# Design review: a minibinder against an archaeal PadR-domain protein

The target is the transcription regulator PadR N-terminal domain-containing protein from Archaea.

Target sequence: MKRGRPVSSQIRQNIIEILYFLGKSYGYDIYKVYMAVFPKITMRSVYYQLRKGVELEELKVERVIKEKGNYSWGSEAEKIYYKLGANAKPSGDKRIREYLEKIGKHGKD

Starting binder: EEEEEEEEEDDEEFRQFAQQFDARRAYLKSQGLSAEEIDILLAQAFFNDLGSMDLEEFKAFVKEFLAKKQ

Backbone model:
């Protein structure tokens, strides 16, 4: 008998839906979108599920070696981006699209 | 720590991950890094060879990394 809701599959599915509309993004950005659209979670939950998603091939990692920015250590950083992998099954949750359009942020659409 | 009504895993694998994650994040926050900078370093810690570091090695790496800034 299951107790409570299946939190891990819900969180990871929500992340998959976020990346479906964004195309690709990094952990903190994914966290910000998640917190605006879905029930609150922790950063550690986001990173845990991103790691699990990569292990399950639901997500892929893309490394950007020299992303320009204004960082405390210099003007460039290696950033880890996530995007959907071969095993992702997004349903197209429109709550995310509507949110992104409301704030004027265009994802990959 | 600001943990409110939040949904989380209830298994040992997650708890072990969370413990490692929280310690490293707390250290990075103590160094005054922005949220984006924290994400950059945490991602490297959990998806590159940096993830094989224990906490003290991670701190040493961060101190050296930041010391290169001008």
């Amino acid at each position: 008998m299951k107790r409570g809701r299946p939190v891990s599959s819900q969180i990871r599915q929500n992340i998959i839906e976020i990346l479906y509309f964004l195309g690709k993004s990094y952990g903190y950005d994914i966290y910000k979108v998640y917190m605006a659209v879905f029930p609150k979670i922790t950063m550690r939950s986001v990173y845990y599920q991103l790691r699990k998603g990569v292990e399950l091939e639901e997500l892929k990692v893309e490394r950007v070696i020299k992303e320009k920015g204004n960082y405390s250590w210099g003007s460039e950083a290696e950033k880890i981006y996530y995007k959907l992998g071969a095993n992702a099954k997004p349903s197209g949750d429109k709550r995310i699209r509507e949110y992104l359009e409301k704030i004027g942020k265009h994802g990959k659409d | 720590e600001e943990e409110e009504e939040e949904e989380e895993e209830d298994d040992e694998e997650f708890r072990q991950f969370a413990q490692q994650f929280d310690a490293r994040r707390a250290y990075l926050k103590s160094q005054g890094l922005s949220a984006e900078e924290i994400d950059i370093l945490l991602a490297q810690a959990f998806f590159n060879d940096l993830g094989s570091m224990d906490l003290e090695e991670f701190k040493a790496f961060v101190k050296e990394f930041l010391a290169k800034k001008q």

Every structure and outcome described here is a model's prediction, and none has been checked by experiment.

## Round 1

With A18->V and K69->P, computed binding goes down sharply. Valine still rests against the target's R44, but proline gives up the lysine's contacts with target S72 and W73, and the binder shifts. Either edit could be responsible. The starting binder remains the template, the best design so far, which receives each round's edits.

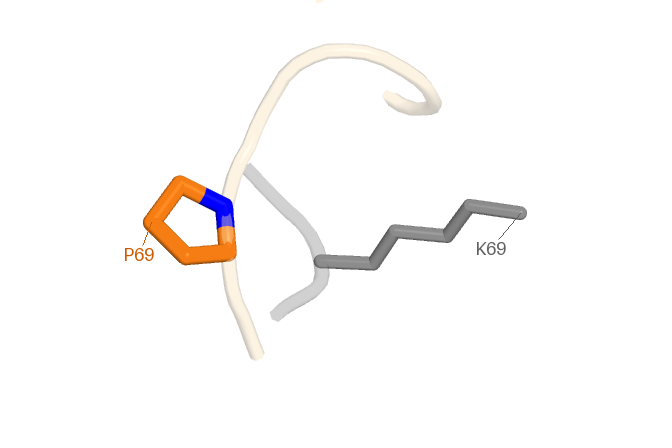
K69->P with the old binder laid onto the new pose, the old side chain in gray and the new in orange; target residues, blue in other close-ups, are too distant to draw. Throughout, dashed lines are the polar contacts of just the one model drawn; only those that persist from model to model count as bonds in the text.

## Round 2

E6->V and D39->M make the modelled interaction much weaker. D39, on the binder's second helix, hydrogen-bonds to the target's Y47 and to the backbone of its G27 and Y28. Methionine lies against target Y28 and M43 without replacing those bonds, a plausible reason why the pose moves. V6 also loses the glutamate's contacts with target K40 and T42.

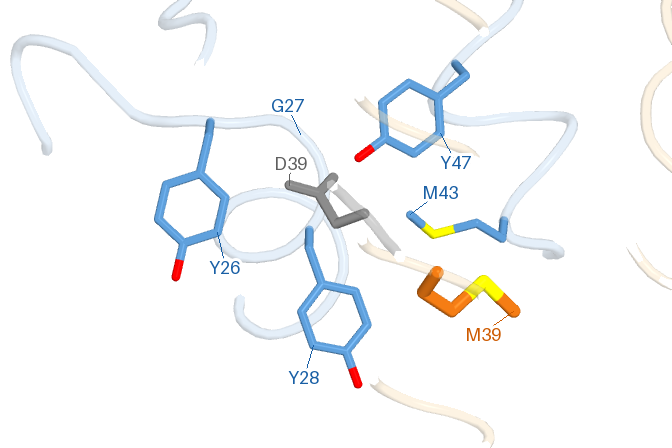
D39->M beside target Y26, G27, Y28, M43 and Y47.

## Round 3

Combining L33->M with L66->F gives a far poorer predicted binder. Both leucines only graze the target's S72, with L66 also brushing its W73, and neither replacement holds a contact. The binder shifts, and its L42 and F47 part from target Y47 and R51, respectively. The leucines' faint contacts do not explain so large an effect.

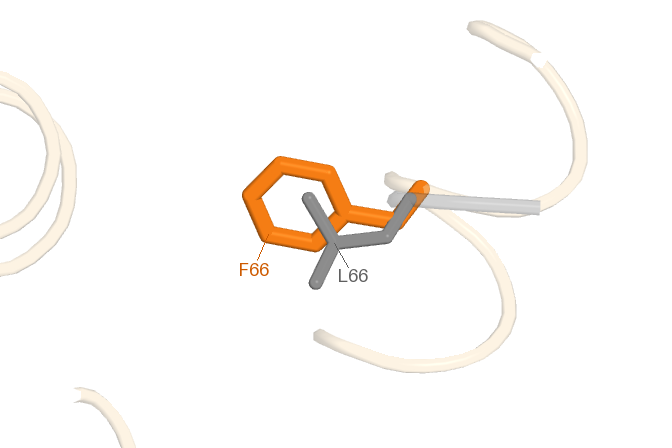
L66->F, with the old binder superposed on the new pose.

## Round 4

E13->T and L33->A are predicted to destabilize the complex. E13, on the binder's first helix, leans on target Y48 and forms a salt bridge with target K52, whereas threonine merely brushes Y48. Those contacts may be worth more than relief from the target's nearby, like-charged E55, although the shortened side chain at binder position 33 could also contribute.

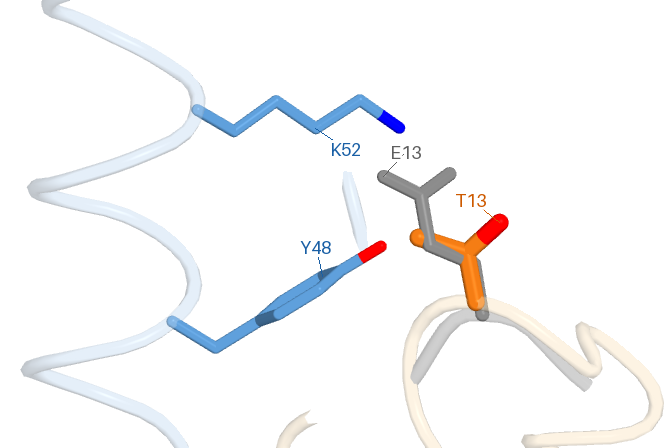
E13->T with target Y48 and K52.

## Round 5

After E1->R, E7->F and F14->D, the design is less likely to bind, by the model. Binder position 1 stays free of the target, and F7 finds the target's P6. The likelier cost is F14, whose ring covers R44, S45 and Y48 on a target helix. Aspartate offers much less surface and makes only a hydrogen bond to Y48.

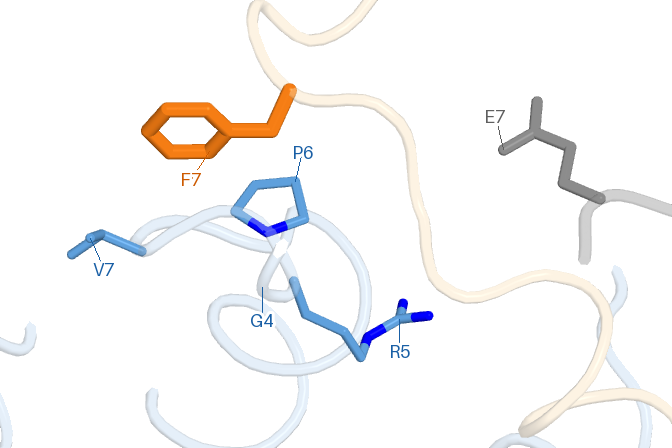
E7->F near target G4, R5, P6 and V7, with the old binder laid onto the new pose.

## Round 6

E8->Q and E36->N leave computed binding about level, and the template is kept. The neutral amides give up salt bridges from E8 to target R44 and from E36 to target K79. These bridges may add little, or removing the repulsion between binder E36 and target E67 may offset their loss.

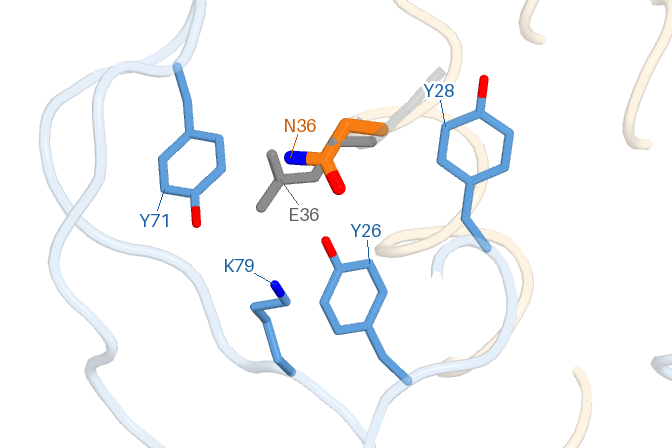
E36->N among target Y26, Y28, Y71 and K79.

## Round 7

With E9->D and R25->Q, the modelled interaction is essentially unchanged, and neither edit is retained. The shorter aspartate loses E9's hydrogen bonds to target S8 and Q49, while glutamine drops a glancing contact with target M43. These contacts seem dispensable, though new ones from binder E36 to target Y26 and Y28 may compensate.

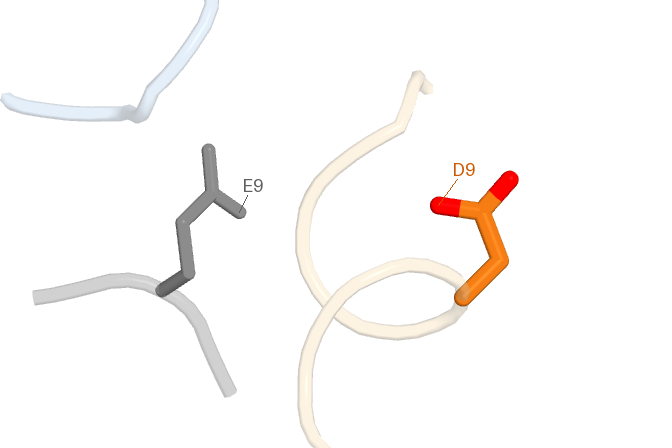
E9->D, with the old binder superposed on the new pose.

## Round 8

E3->V, D11->F and D39->W make the design far less likely to bind, by the model. The variant cannot be placed reliably, so its contacts are unknown. In the template, E3 and D11 have little or no contact with the target, which points suspicion at D39: a bulky indole is a poor substitute for a small carboxylate bonded to the target's backbone.

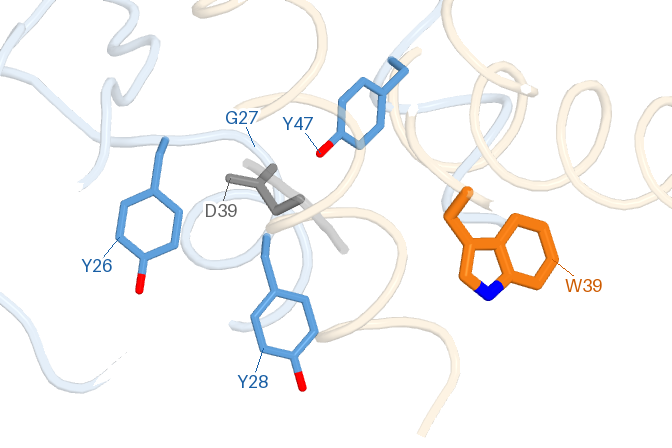
D39->W laid onto the template's pose, with target Y26, G27, Y28 and Y47.

## Round 9

E5->Q, E36->W and L42->K send computed binding steeply down, and no dependable pose emerges. The template's L42 sits against target Y47, where a lysine's charge may be costly to bury. Losing the salt bridge from E36 to target K79 could add to the damage, whereas E5 only skims target K40.

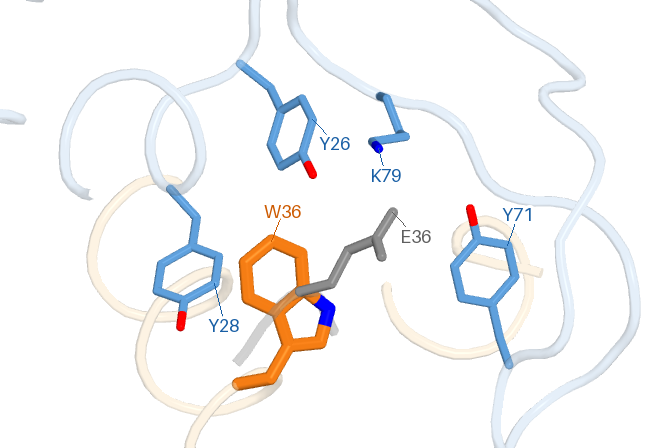
E36->W laid onto the template's pose, with target Y26, Y28, Y71 and K79.

## Round 10

F14->L, E37->Q and F65->Y yield a poorer predicted binder. Leucine keeps contact with target Y48 but misses R44 and S45. Glutamine loses E37's hydrogen bonds to target S72 and its packing against the neighboring Y71 and W73. Y65 still meets target W73 in a shifted pose, so the first two edits look the more costly.

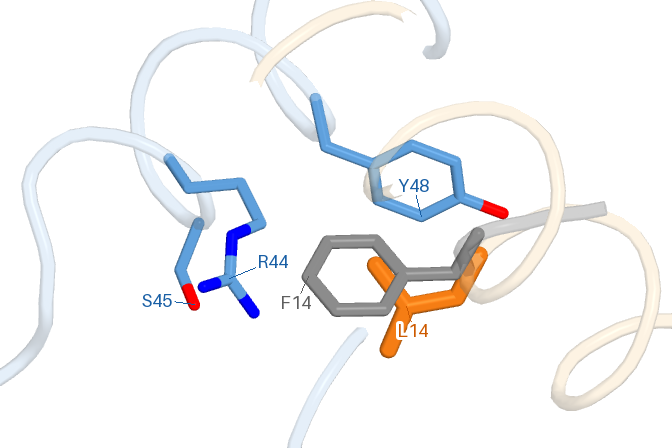
F14->L against target R44, S45 and Y48.

## Round 11

When E7->V accompanies F14->L, the modelled interaction gets weaker. Binder position 7 touches the target only lightly, before and after. Leucine again reaches just Y48 on the target helix, suggesting that this site prefers a broad aromatic ring that also spans to R44, though F14->L is not tested alone.

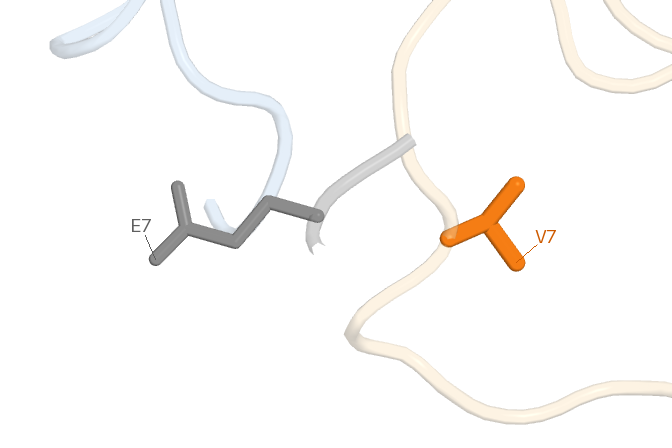
E7->V, with the old binder superposed on the new pose.

## Round 12

Together, E3->Q, F17->M and D39->T are predicted to destabilize the complex severely, leaving its arrangement uncertain. The template's E3 makes no lasting contact, but its F17 lies across target Y47, Y48 and R51, a surface that suits a flat ring. Flexible methionine may cover it poorly, and threonine probably cannot reproduce the hydrogen bonds of D39's carboxylate.

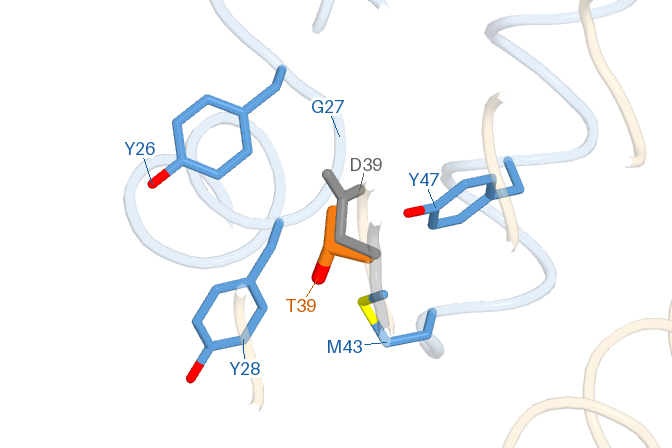
D39->T laid onto the template's pose, with target Y26, G27, Y28, M43 and Y47.

## Round 13

With Y27->F and N48->G, computed binding goes up, and this variant becomes the template. Binder position 27 has no stable target contact in either form, and glycine gives up N48's hydrogen bond to target R63. The gains appear elsewhere: binder L41 meets target W73, Q44 meets target I80, and D39 adds a backbone hydrogen bond to target Y47. A flexible glycine in the loop after the second helix may let that helix settle closer.

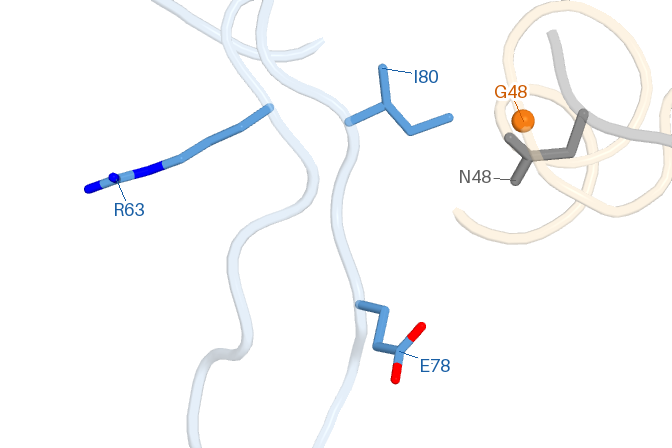
N48->G near target R63, E78 and I80.

## Round 14

F14->Y and A35->P give a better predicted binder, and both are carried forward. Tyrosine keeps a ring against target R44 and Y48 and adds a hydrogen bond to target S45, consistent with an aromatic preference here. Proline rests on target Y28 as alanine does, and may stiffen the start of the second helix. Their contributions cannot be separated.

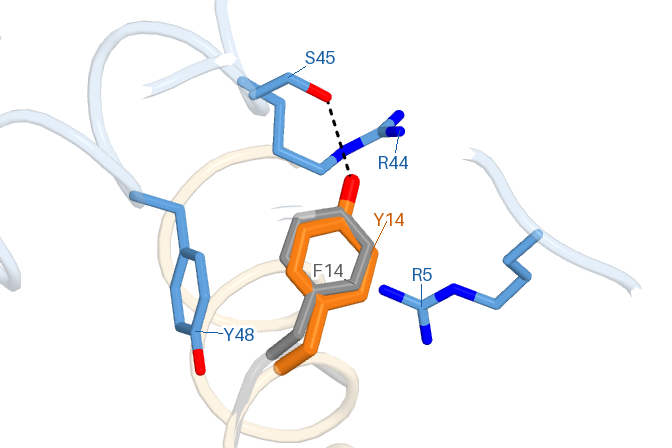
F14->Y with target R5, R44, S45 and Y48.

## Round 15

Under F17->D and E36->W, the modelled interaction gets far weaker. Aspartate gains a salt bridge to target R51 but loses the ring's contacts with target R44 and Y47, suggesting that charge pairing cannot replace aromatic packing here. Tryptophan lies against target Y28 and Y71, but forfeits E36's hydrogen bond to target Y26 and salt bridge to target K79.

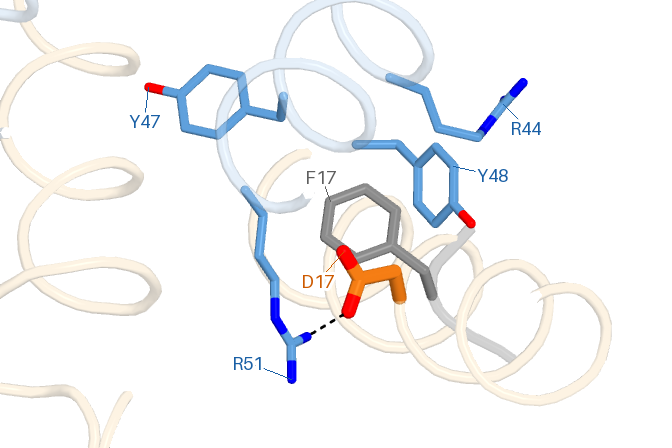
F17->D facing target R44, Y47, Y48 and R51.

## Round 16

D22->Q, E36->Y and D49->R are predicted to stabilize the complex, and all three join the template. Y36 nestles among the target's Y26, Y28, Y71 and K79 and hydrogen-bonds to that lysine, combining ring packing with a polar link that tryptophan lacks. R49 forms a new salt bridge to target E78, while Q22 trades a salt bridge with target R44 for packing against it. Any of these may contribute, and the gain comes despite the loss of binder Y14's bond to target S45.

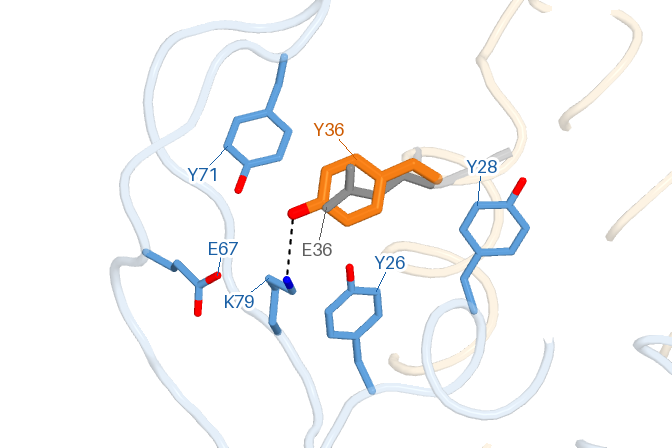
E36->Y among target Y26, Y28, E67, Y71 and K79.

## Round 17

F17->S with D39->Y produces a much poorer predicted binder, with no trustworthy placement on the target. Serine is probably too small to cover target Y47, Y48 and R51 as F17 does. Tyrosine, despite its hydroxyl, is probably too large to take over D39's hydrogen bonds to target Y47 and the backbone of target Y28.

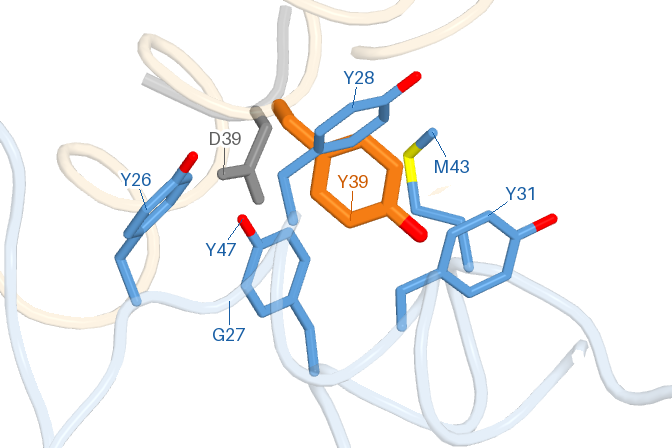
D39->Y with target Y26, G27, Y28, Y31, M43 and Y47.

## Round 18

After E3->D, P35->V and Q44->D, computed binding falls a long way. Binder position 3 stays out of contact, and valine still meets target Y28. The clearest change is at Q44, which hydrogen-bonds to the backbone of the target's E78 and rests on its E78 and I80. Aspartate loses these contacts and puts a negative charge beside that glutamate, a likely source of repulsion.

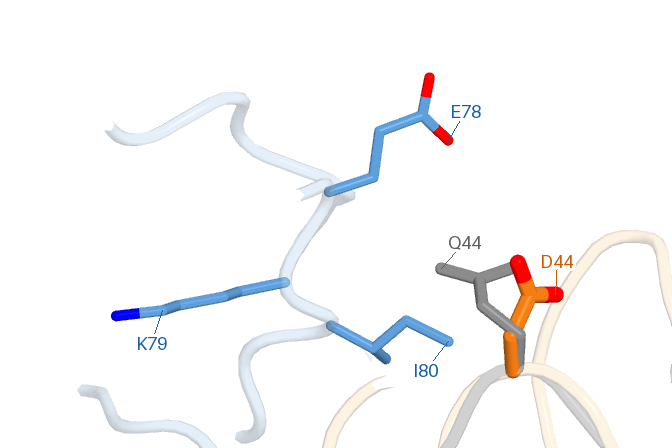
Q44->D beside target E78, K79 and I80.

## Round 19

E13->L and F21->D leave the design much less likely to bind, by the model, and its pose is unresolved. Leucine cannot form E13's salt bridge to target K52. Aspartate removes the ring that covers target M43, R44 and Y47, and the nearby arginine probably does not make up for placing a charge against methionine and tyrosine.

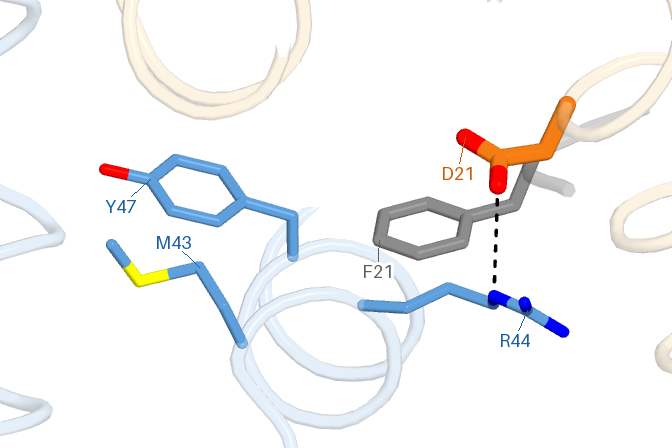
F21->D with target M43, R44 and Y47.

## The resulting design

The best design is the template from round 16, a far better predicted binder than the start, with a confidently modelled interface. It carries F14->Y, D22->Q, Y27->F, A35->P, E36->Y, N48->G and D49->R.

Final binder: EEEEEEEEEDDEEYRQFAQQFQARRAFLKSQGLSPYEIDILLAQAFFGRLGSMDLEEFKAFVKEFLAKKQ

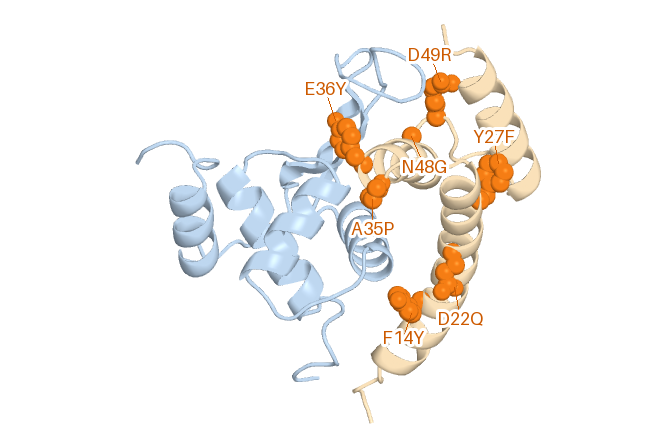
The whole final complex, with the target in pale blue, the binder in pale orange and side chains that differ from the start as orange spheres.

## What this target wants from a binder

Every round combines edits, so preferences at single positions are inferences. On the binder's first helix, the predictions favor aromatic rings at positions 14, 17 and 21, covering the target's M43, R44, Y47, Y48 and R51, with glutamate at 13 paired to target K52.

On the second helix, they favor aspartate at 39, bonded to target Y47 and the backbone of target Y28, and a nonpolar residue at 42 against the same Y47. Tyrosine suits position 36, among the target's tyrosines and K79, and neutral glutamine suits 44, beside target E78. Proline at 35, glycine at 48 and arginine at 49 accompany predicted gains, while binder E37, I40, F65, L66 and K69 gather around the target loop bearing W73.

The predictions argue against replacing binder D39, trading the first helix's interface rings for aliphatic, small or acidic side chains, or placing lysine at 42 or an acid at 44. Even beside this target's arginines, they favor broad aromatic packing over added negative charge.